Scientist: This site mixes exposed aromatic and methionine side chains with many lysines and arginines. How does a binder cover the greasy parts while accommodating all that charge? The target is a bacterial group II intron maturase-specific domain-containing protein, and the binder is an 87-residue minibinder.

Target: MSTIPHEKFRNFKASLVQELSGNYSANKIDFVESLNRKLAGWSNFYQFTDYTAMIYWKLDHIVFWRLGHWLARKYRTSIKVLMREWYRRPTSDQAKTWLLFGRSGRGKLCGVALRRLVSSRKKPFRWRNPAVNSYLNRDDQRSTITSRYRDVAMAMSHS

Starting binder: EEEEEEESEEVMEEIDDFLEDLFDELFGKSEEEAREIFVRQIRRVKRELGSRMSKRNFVNLVEFLFFFAEENYGEEVLEEIMDRLTQ

The two are predicted to dock like this:
Amino acid sequence: MSTIPHEKFRNFKASLVQELSGNYSANKIDFVESLNRKLAGWSNFYQFTDYTAMIYWKLDHIVFWRLGHWLARKYRTSIKVLMREWYRRPTSDQAKTWLLFGRSGRGKLCGVALRRLVSSRKKPFRWRNPAVNSYLNRDDQRSTITSRYRDVAMAMSHS
Amino acid sequence: EEEEEEESEEVMEEIDDFLEDLFDELFGKSEEEAREIFVRQIRRVKRELGSRMSKRNFVNLVEFLFFFAEENYGEEVLEEIMDRLTQ
């Protein structure tokens, strides 16, 4: 039986979190591509390790939260607003994730999806033509987020 | 001048720890168990971190948790969680 050691999990989490704890002027496409390289490398290293589901699930959601926070800070808006725009399926057979569109640091129009460790067996997302079509379709995003979230969250923010 | 809204890294790390605890508790649980876990843990994060977070970031965290609950357990589970938190 093989498992991911707790120290390796903690060190990897710390590495991802440190990257997400600043550098808000960085290009969002390049930034997510860098995160994806770390995530892909780590999942490939542990691809034959047992009991990865819980650790992958935890890391996926912590990274999702932290990237949402990073984007919200960068664009001075709420995570809810950003999810309405950028929380989408990269393809019809993949789970929703942060799917960002824009110019890379080299100026090329492209899209990038935040990689999920739990779906590491799937091919990496690649966007041949990032034309406005798919990221302008907001149907899935809108149906997932209700206006009540904000009202309740605001009510809870009062002590 | 919104730069003073950023949380300290210490508080952000405590949020990470809270999320790990929540996810550890939720893993493998039924919808009925998850309802109780979400309500208790969201009340916990408000109690333990709420006054140490900016209002904006606290709202973002709670919205994220509601989103997470809806995506993993469905709209009915989320509505019940929100109903209980507003009582």
């Amino acid at each position: 039986m093989s498992t991911i050691p707790h120290e390796k999990f903690r060190n990897f989490k710390a590495s991802l979190v440190q990257e997400l704890s600043g550098n808000y002027s960085a290009n969002k496409i390049d930034f997510v591509e860098s995160l994806n390289r770390k995530l892909a490398g780590w999942s490939n290293f542990y691809q034959f390790t047992d009991y990865t589901a819980m650790i992958y699930w935890k890391l996926d959601h912590i990274v999702f939260w932290r990237l949402g926070h990073w984007l919200a800070r960068k664009y001075r808006t709420s995570i809810k607003v950003l999810m309405r725009e950028w929380y989408r399926r990269p393809t019809s057979d993949q789970a929703k994730t942060w799917l960002l569109f824009g110019r890379s640091g080299r100026g090329k129009l492209c899209g990038v999806a935040l990689r999920r460790l739990v779906s590491s067996r799937k091919k990496p997302f690649r966007w041949r033509n990032p034309a406005v079509n798919s990221y302008l379709n907001r149907d899935d995003q809108r149906s997932t987020i209700t206006s009540r979230y904000r009202d309740v969250a605001m009510a809870m923010s009062h002590s | 001048e919104e730069e003073e809204e950023e949380e300290s890294e210490e508080v952000m790390e405590e949020i990470d720890d809270f999320l790990e605890d929540l996810f550890d508790e939720l893993f493998g649980k039924s919808e009925e168990e998850a309802r109780e876990i979400f309500v208790r843990q969201i009340r916990r994060v408000k109690r333990e971190l709420g006054s140490r977070m900016s209002k904006r970031n606290f709202v973002n965290l709670v919205e994220f948790l509601f989103f997470f609950a809806e995506e993993n357990y469905g709209e009915e589970v989320l509505e019940e969680i929100m109903d209980r938190l507003t009582q």

Colleague: We can take it change by change, comparing each mutant with its parent, the best design so far. The structures and binding effects are model predictions, and experiments might disagree.

Scientist: Would a binder with aspartate in place of Asn60, aspartate in place of Glu70 and alanine in place of Met82 bind less well?

Colleague: No, it is predicted to bind better, and becomes the parent. Asp60 stays against the target's Trp65 and Ile79 and adds Ser78, but loses a hydrogen bond to the Ile79 backbone. Asp70 gives up a hydrogen bond to target Tyr149, while Ala82 keeps only Tyr149. These mostly reduced contacts don't explain the gain, and no single change can be credited.

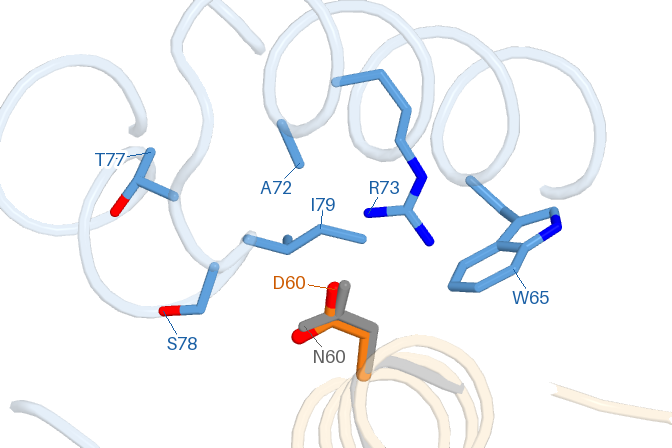
Aspartate in place of Asn60 near target Trp65, Ser78 and Ile79, with old side chains gray, new ones orange and target residues blue. These views use one predicted model apiece and draw its polar contacts as dashes; some don't hold up in repeat predictions, and the text doesn't count them.

Scientist: Does serine in place of Asp24 lose or gain affinity?

Colleague: It gains predicted affinity and is carried forward. A salt bridge to target Lys58 becomes a hydrogen bond, and the backbone of binder Phe23 now bonds to target Trp57. The smaller residue may let this helix settle better.

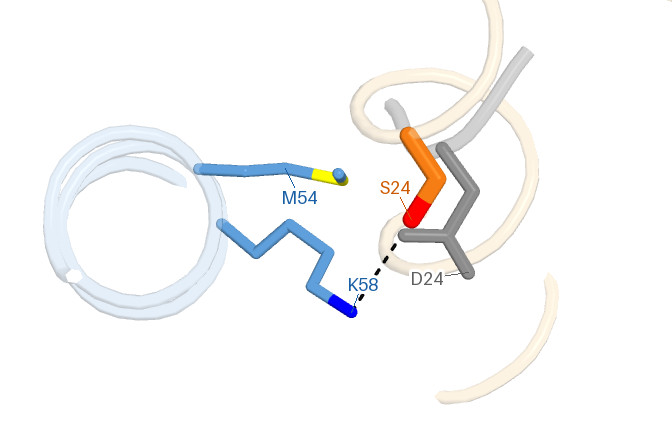
Serine in place of Asp24, beside target Met54 and Lys58.

Scientist: Are methionine in place of Phe23, isoleucine in place of Phe27 and isoleucine in place of Glu71 together an improvement?

Colleague: No, a large predicted step backward. Met23 still meets the target's Trp57 and His61, but Ile27 loses Ala53 and Trp57, and Ile71 forfeits a salt bridge to Lys96. Lost rings or lost charge could be responsible.

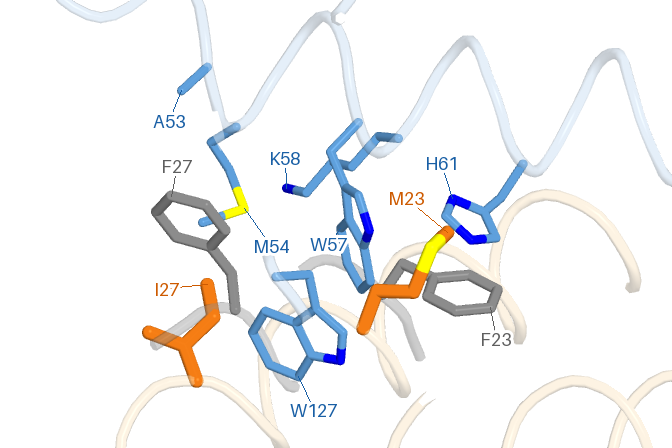
Methionine in place of Phe23 and isoleucine in place of Phe27, near target Met54, Trp57 and His61.

Scientist: Does methionine in place of Phe67 help or hurt?

Colleague: It hurts badly in the prediction. The ring lies against the target's Met83, Tyr87, Ile145 and Thr146, whereas methionine reaches only Met83. A flexible chain apparently cannot fill that space.

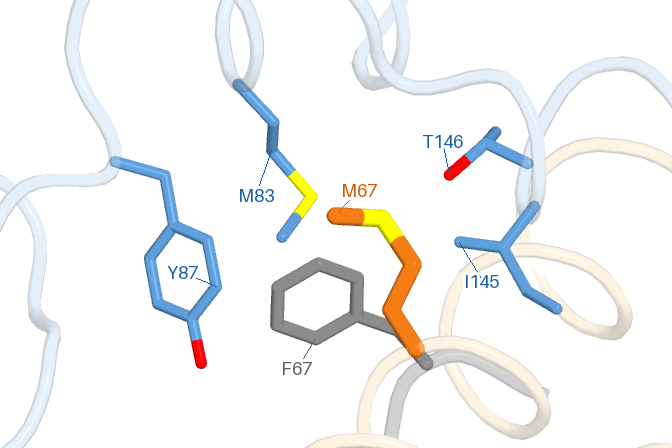
Methionine in place of Phe67, among target Met83, Tyr87, Ile145 and Thr146.

Scientist: Take leucine in place of Asp16, asparagine in place of Lys55 and methionine in place of Phe68. Is binding increased, decreased or unchanged?

Colleague: Greatly decreased, as predicted, with no reliable placement of the binder. In the parent, Asp16 pairs with target Arg66, Lys55 touches Ser157, and Phe68 rests on His61. The blame can't be divided.

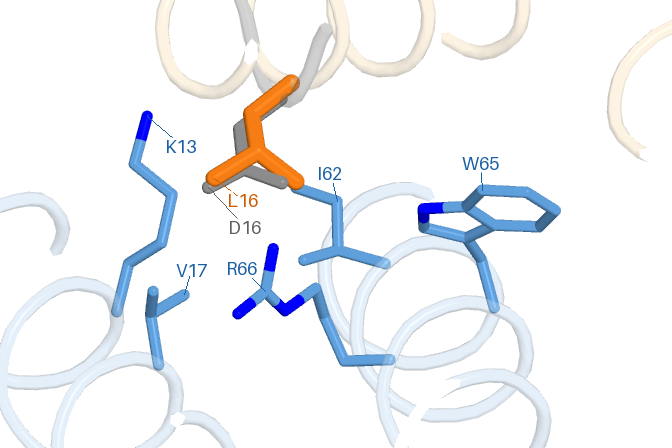
Leucine in place of Asp16, near target Ile62 and Arg66.

Scientist: With isoleucine in place of Met12, does it bind less or more avidly?

Colleague: Far less avidly, the model suggests, and the complex is uncertain. Methionine lies along the target's Arg66 and His69, a fit that a shorter, branched chain perhaps cannot copy.

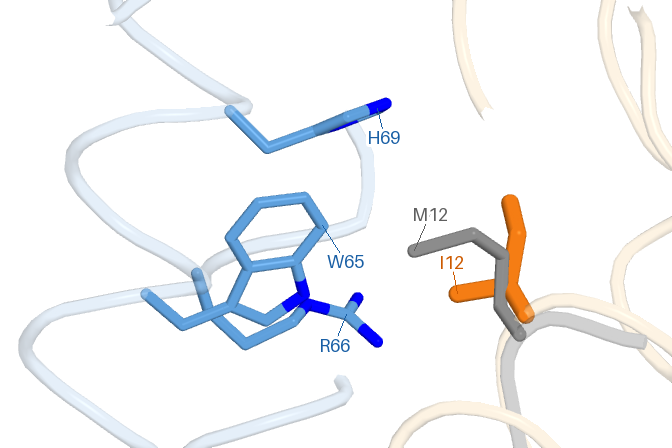
Isoleucine in place of Met12, near target Trp65, Arg66 and His69.

Scientist: Would isoleucine in place of Asp16, by itself, bind less well?

Colleague: Yes, much less well by prediction. Isoleucine touches the target's Lys13, Val17, Ile62 and Trp65, but Arg66 loses its salt bridges to both this position and binder Glu9. Extra packing seemingly can't replace charge pairing, which also fits the leucine mutant.

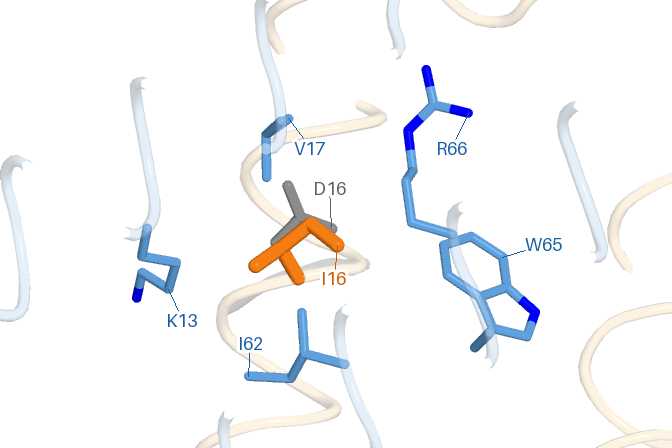
Isoleucine in place of Asp16, among target Lys13, Val17, Ile62, Trp65 and Arg66.

Scientist: Is affinity lost or gained with phenylalanine in place of Val59?

Colleague: Predicted affinity is lost. Both residues contact the target's Ala153 and Met154, but neighboring binder Phe58 leaves target Ser157. The ring may be too bulky for the helices to stay close.

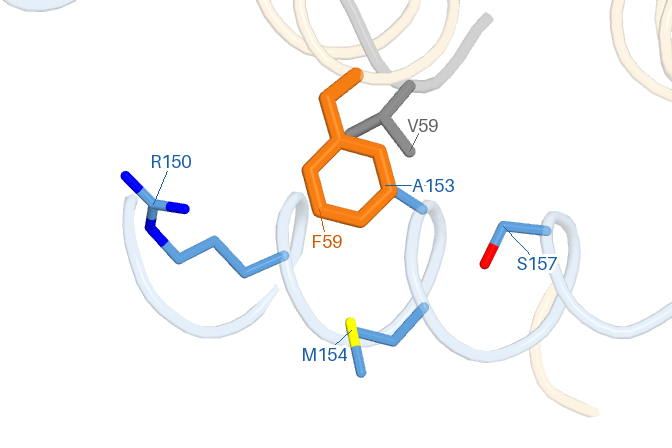
Phenylalanine in place of Val59, near target Ala153, Met154 and Ser157.

Scientist: Does tyrosine in place of Phe66 improve on the parent?

Colleague: No, it is a computed step backward. Tyrosine stays on target Tyr149 and adds a backbone hydrogen bond there, but loses Val152. The hydroxyl may be awkward in this greasy spot.

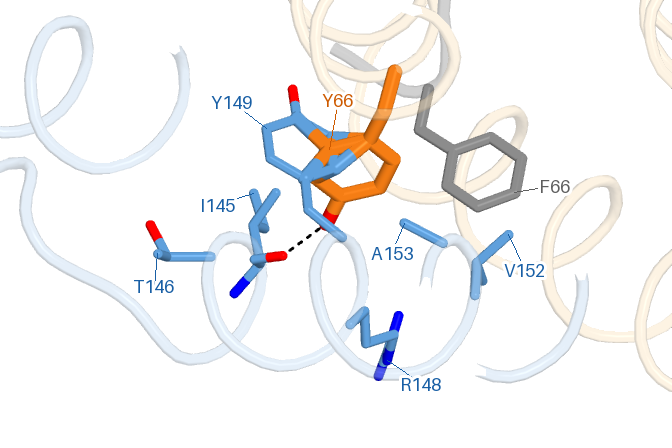
Tyrosine in place of Phe66, near target Tyr149 and Val152.

Scientist: And tryptophan in place of Val59, help or hurt?

Colleague: It is predicted to hurt greatly. Tryptophan trades target Met154 for Arg150, while binder Phe58 and Val62 lose their contacts with Ser157 and Ala153. The larger ring fares worse than phenylalanine, which suggests crowding.

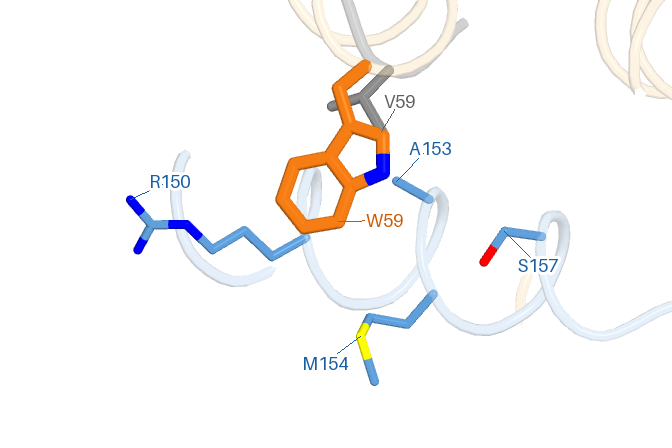
Tryptophan in place of Val59, near target Arg150, Ala153 and Met154.

Scientist: How would you classify the effect of aspartate in place of Glu2?

Colleague: Predicted binding is essentially unchanged, so the parent stays. Neither acid makes lasting contact with the target from this loop.

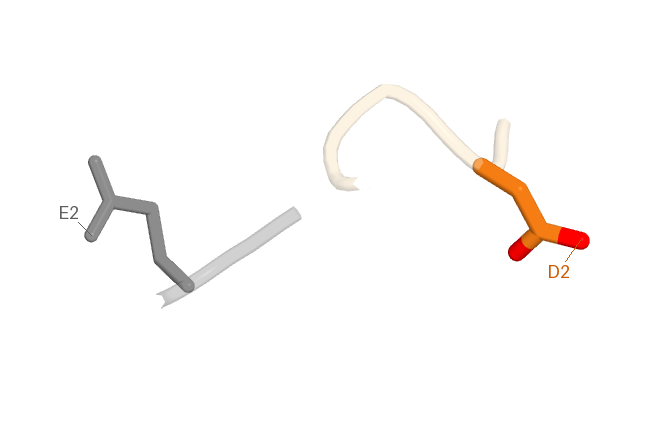
Aspartate in place of Glu2, with the old binder overlaid on the new pose and no target residue close enough to draw.

Scientist: Does the mutant with glutamate in place of Leu19 bind less or more avidly?

Colleague: Far less avidly in the model, which finds no dependable arrangement. Leucine covers target Trp65, and burying a charge against that ring is probably costly, even with basic residues nearby.

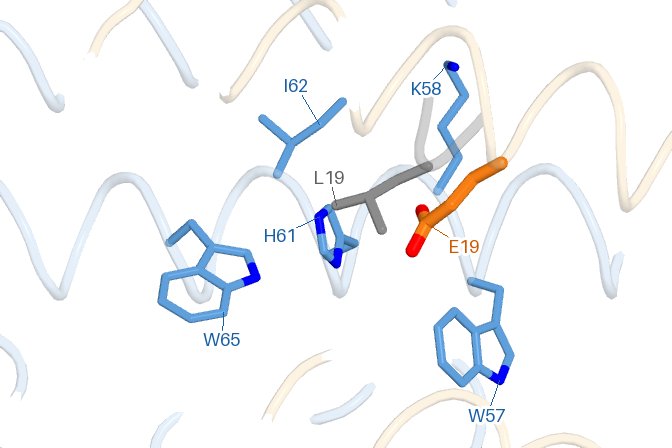
Glutamate in place of Leu19, near target Ile62 and Trp65.

Scientist: Would phenylalanine in place of Leu61 weaken binding?

Colleague: Yes, that is the prediction. Either residue touches target Trp65, so the ring adds no partner. Elsewhere, binder Glu75 and Glu79 lose salt bridges to target Arg148 while binder Asp83 gains one. The local contacts leave the decline unexplained.

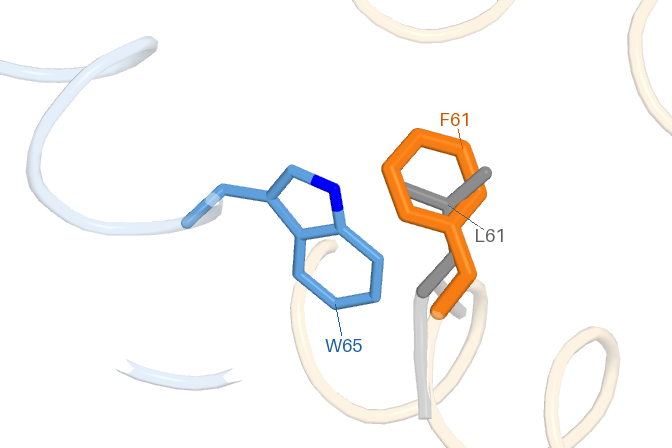
Phenylalanine in place of Leu61, beside target Trp65.

Scientist: Does leucine in place of Phe67 lose or gain affinity?

Colleague: It loses a great deal of predicted affinity. Like methionine, leucine keeps only target Met83. Being hydrophobic seems insufficient here without the ring's breadth.

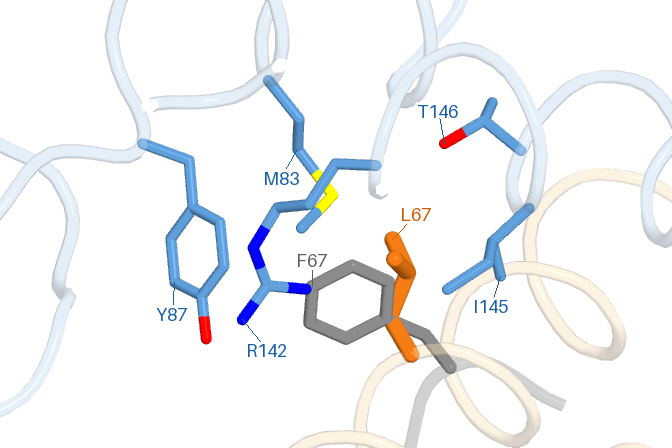
Leucine in place of Phe67, among target Met83, Tyr87, Ile145 and Thr146.

Scientist: Is isoleucine in place of Glu63 an improvement?

Colleague: Yes, a predicted improvement, and the new parent. The salt bridge to target Arg150 goes, but isoleucine still touches Lys80 and Arg150 and adds Ile79, Ile145 and Ala153. This spot looks more hydrophobic than its charged neighbors suggest. Binder Asp70 also gains a hydrogen bond to target Thr144.

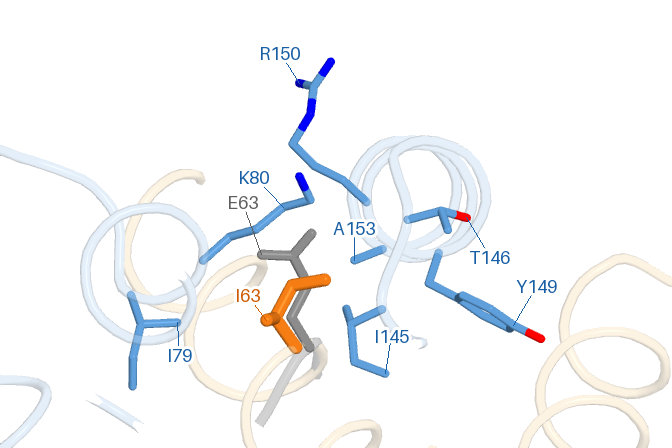
Isoleucine in place of Glu63, among target Ile79, Lys80, Ile145, Arg150 and Ala153.

Scientist: Does tyrosine in place of Glu5 help or hurt?

Colleague: It is expected to help, and is kept. Glutamate has no stable partner, whereas tyrosine lies against target Arg76 and hydrogen-bonds to its backbone, plausibly extending the interface into the binder's opening loop.

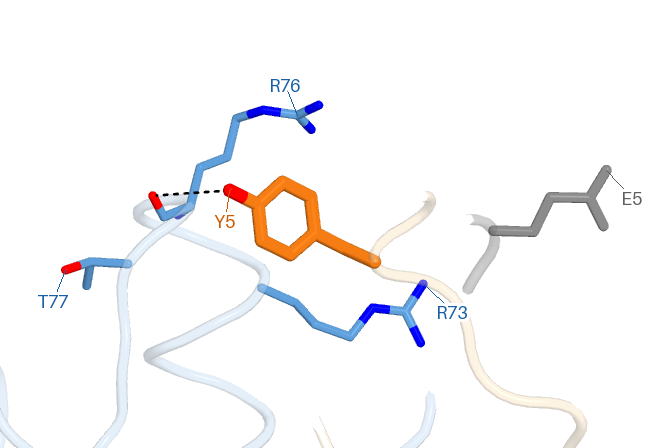
Tyrosine in place of Glu5, near target Arg73, Arg76 and Thr77, with the old binder overlaid on the new pose.

Scientist: Which design comes out best?

Colleague: That one, carrying Tyr5, Ser24, Asp60, Ile63, Asp70 and Ala82. It is predicted to bind far better than the start, with a confidently modelled interface.

Its sequence: EEEEYEESEEVMEEIDDFLEDLFSELFGKSEEEAREIFVRQIRRVKRELGSRMSKRNFVDLVIFLFFFADENYGEEVLEEIADRLTQ

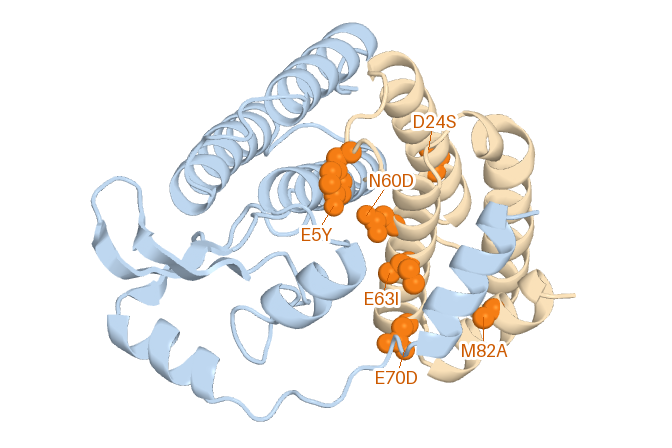
The final complex, with the target pale blue, the binder pale orange and side chains that differ from the start as orange spheres.

Scientist: So what does this target want from a binder?

Colleague: The predictions favor a closely fitted hydrophobic core on the binder's first and third helices: Met12 along target Arg66 and His69, Leu19 and Leu61 on Trp65, a compact Val59 by Ala153, Ile63 reaching Ile79 and Ile145, Phe66 on Tyr149, and Phe67 against Met83 and Tyr87. Around it, they favor an acid at binder position 16 for target Arg66, serine at 24 by Lys58, and tyrosine at 5 on Arg76. The binder's Phe23, Phe27 and Phe68 are prudent to keep, though none is changed alone.

They disfavor large rings at binder positions 59 and 61, branching at 12, a charge at 19, a hydroxyl at 66, and aliphatic replacements at 16 or 67. A salt bridge needs judging in its setting, since predicted binding improves without those at 24 and 63 but falls sharply without the one at 16.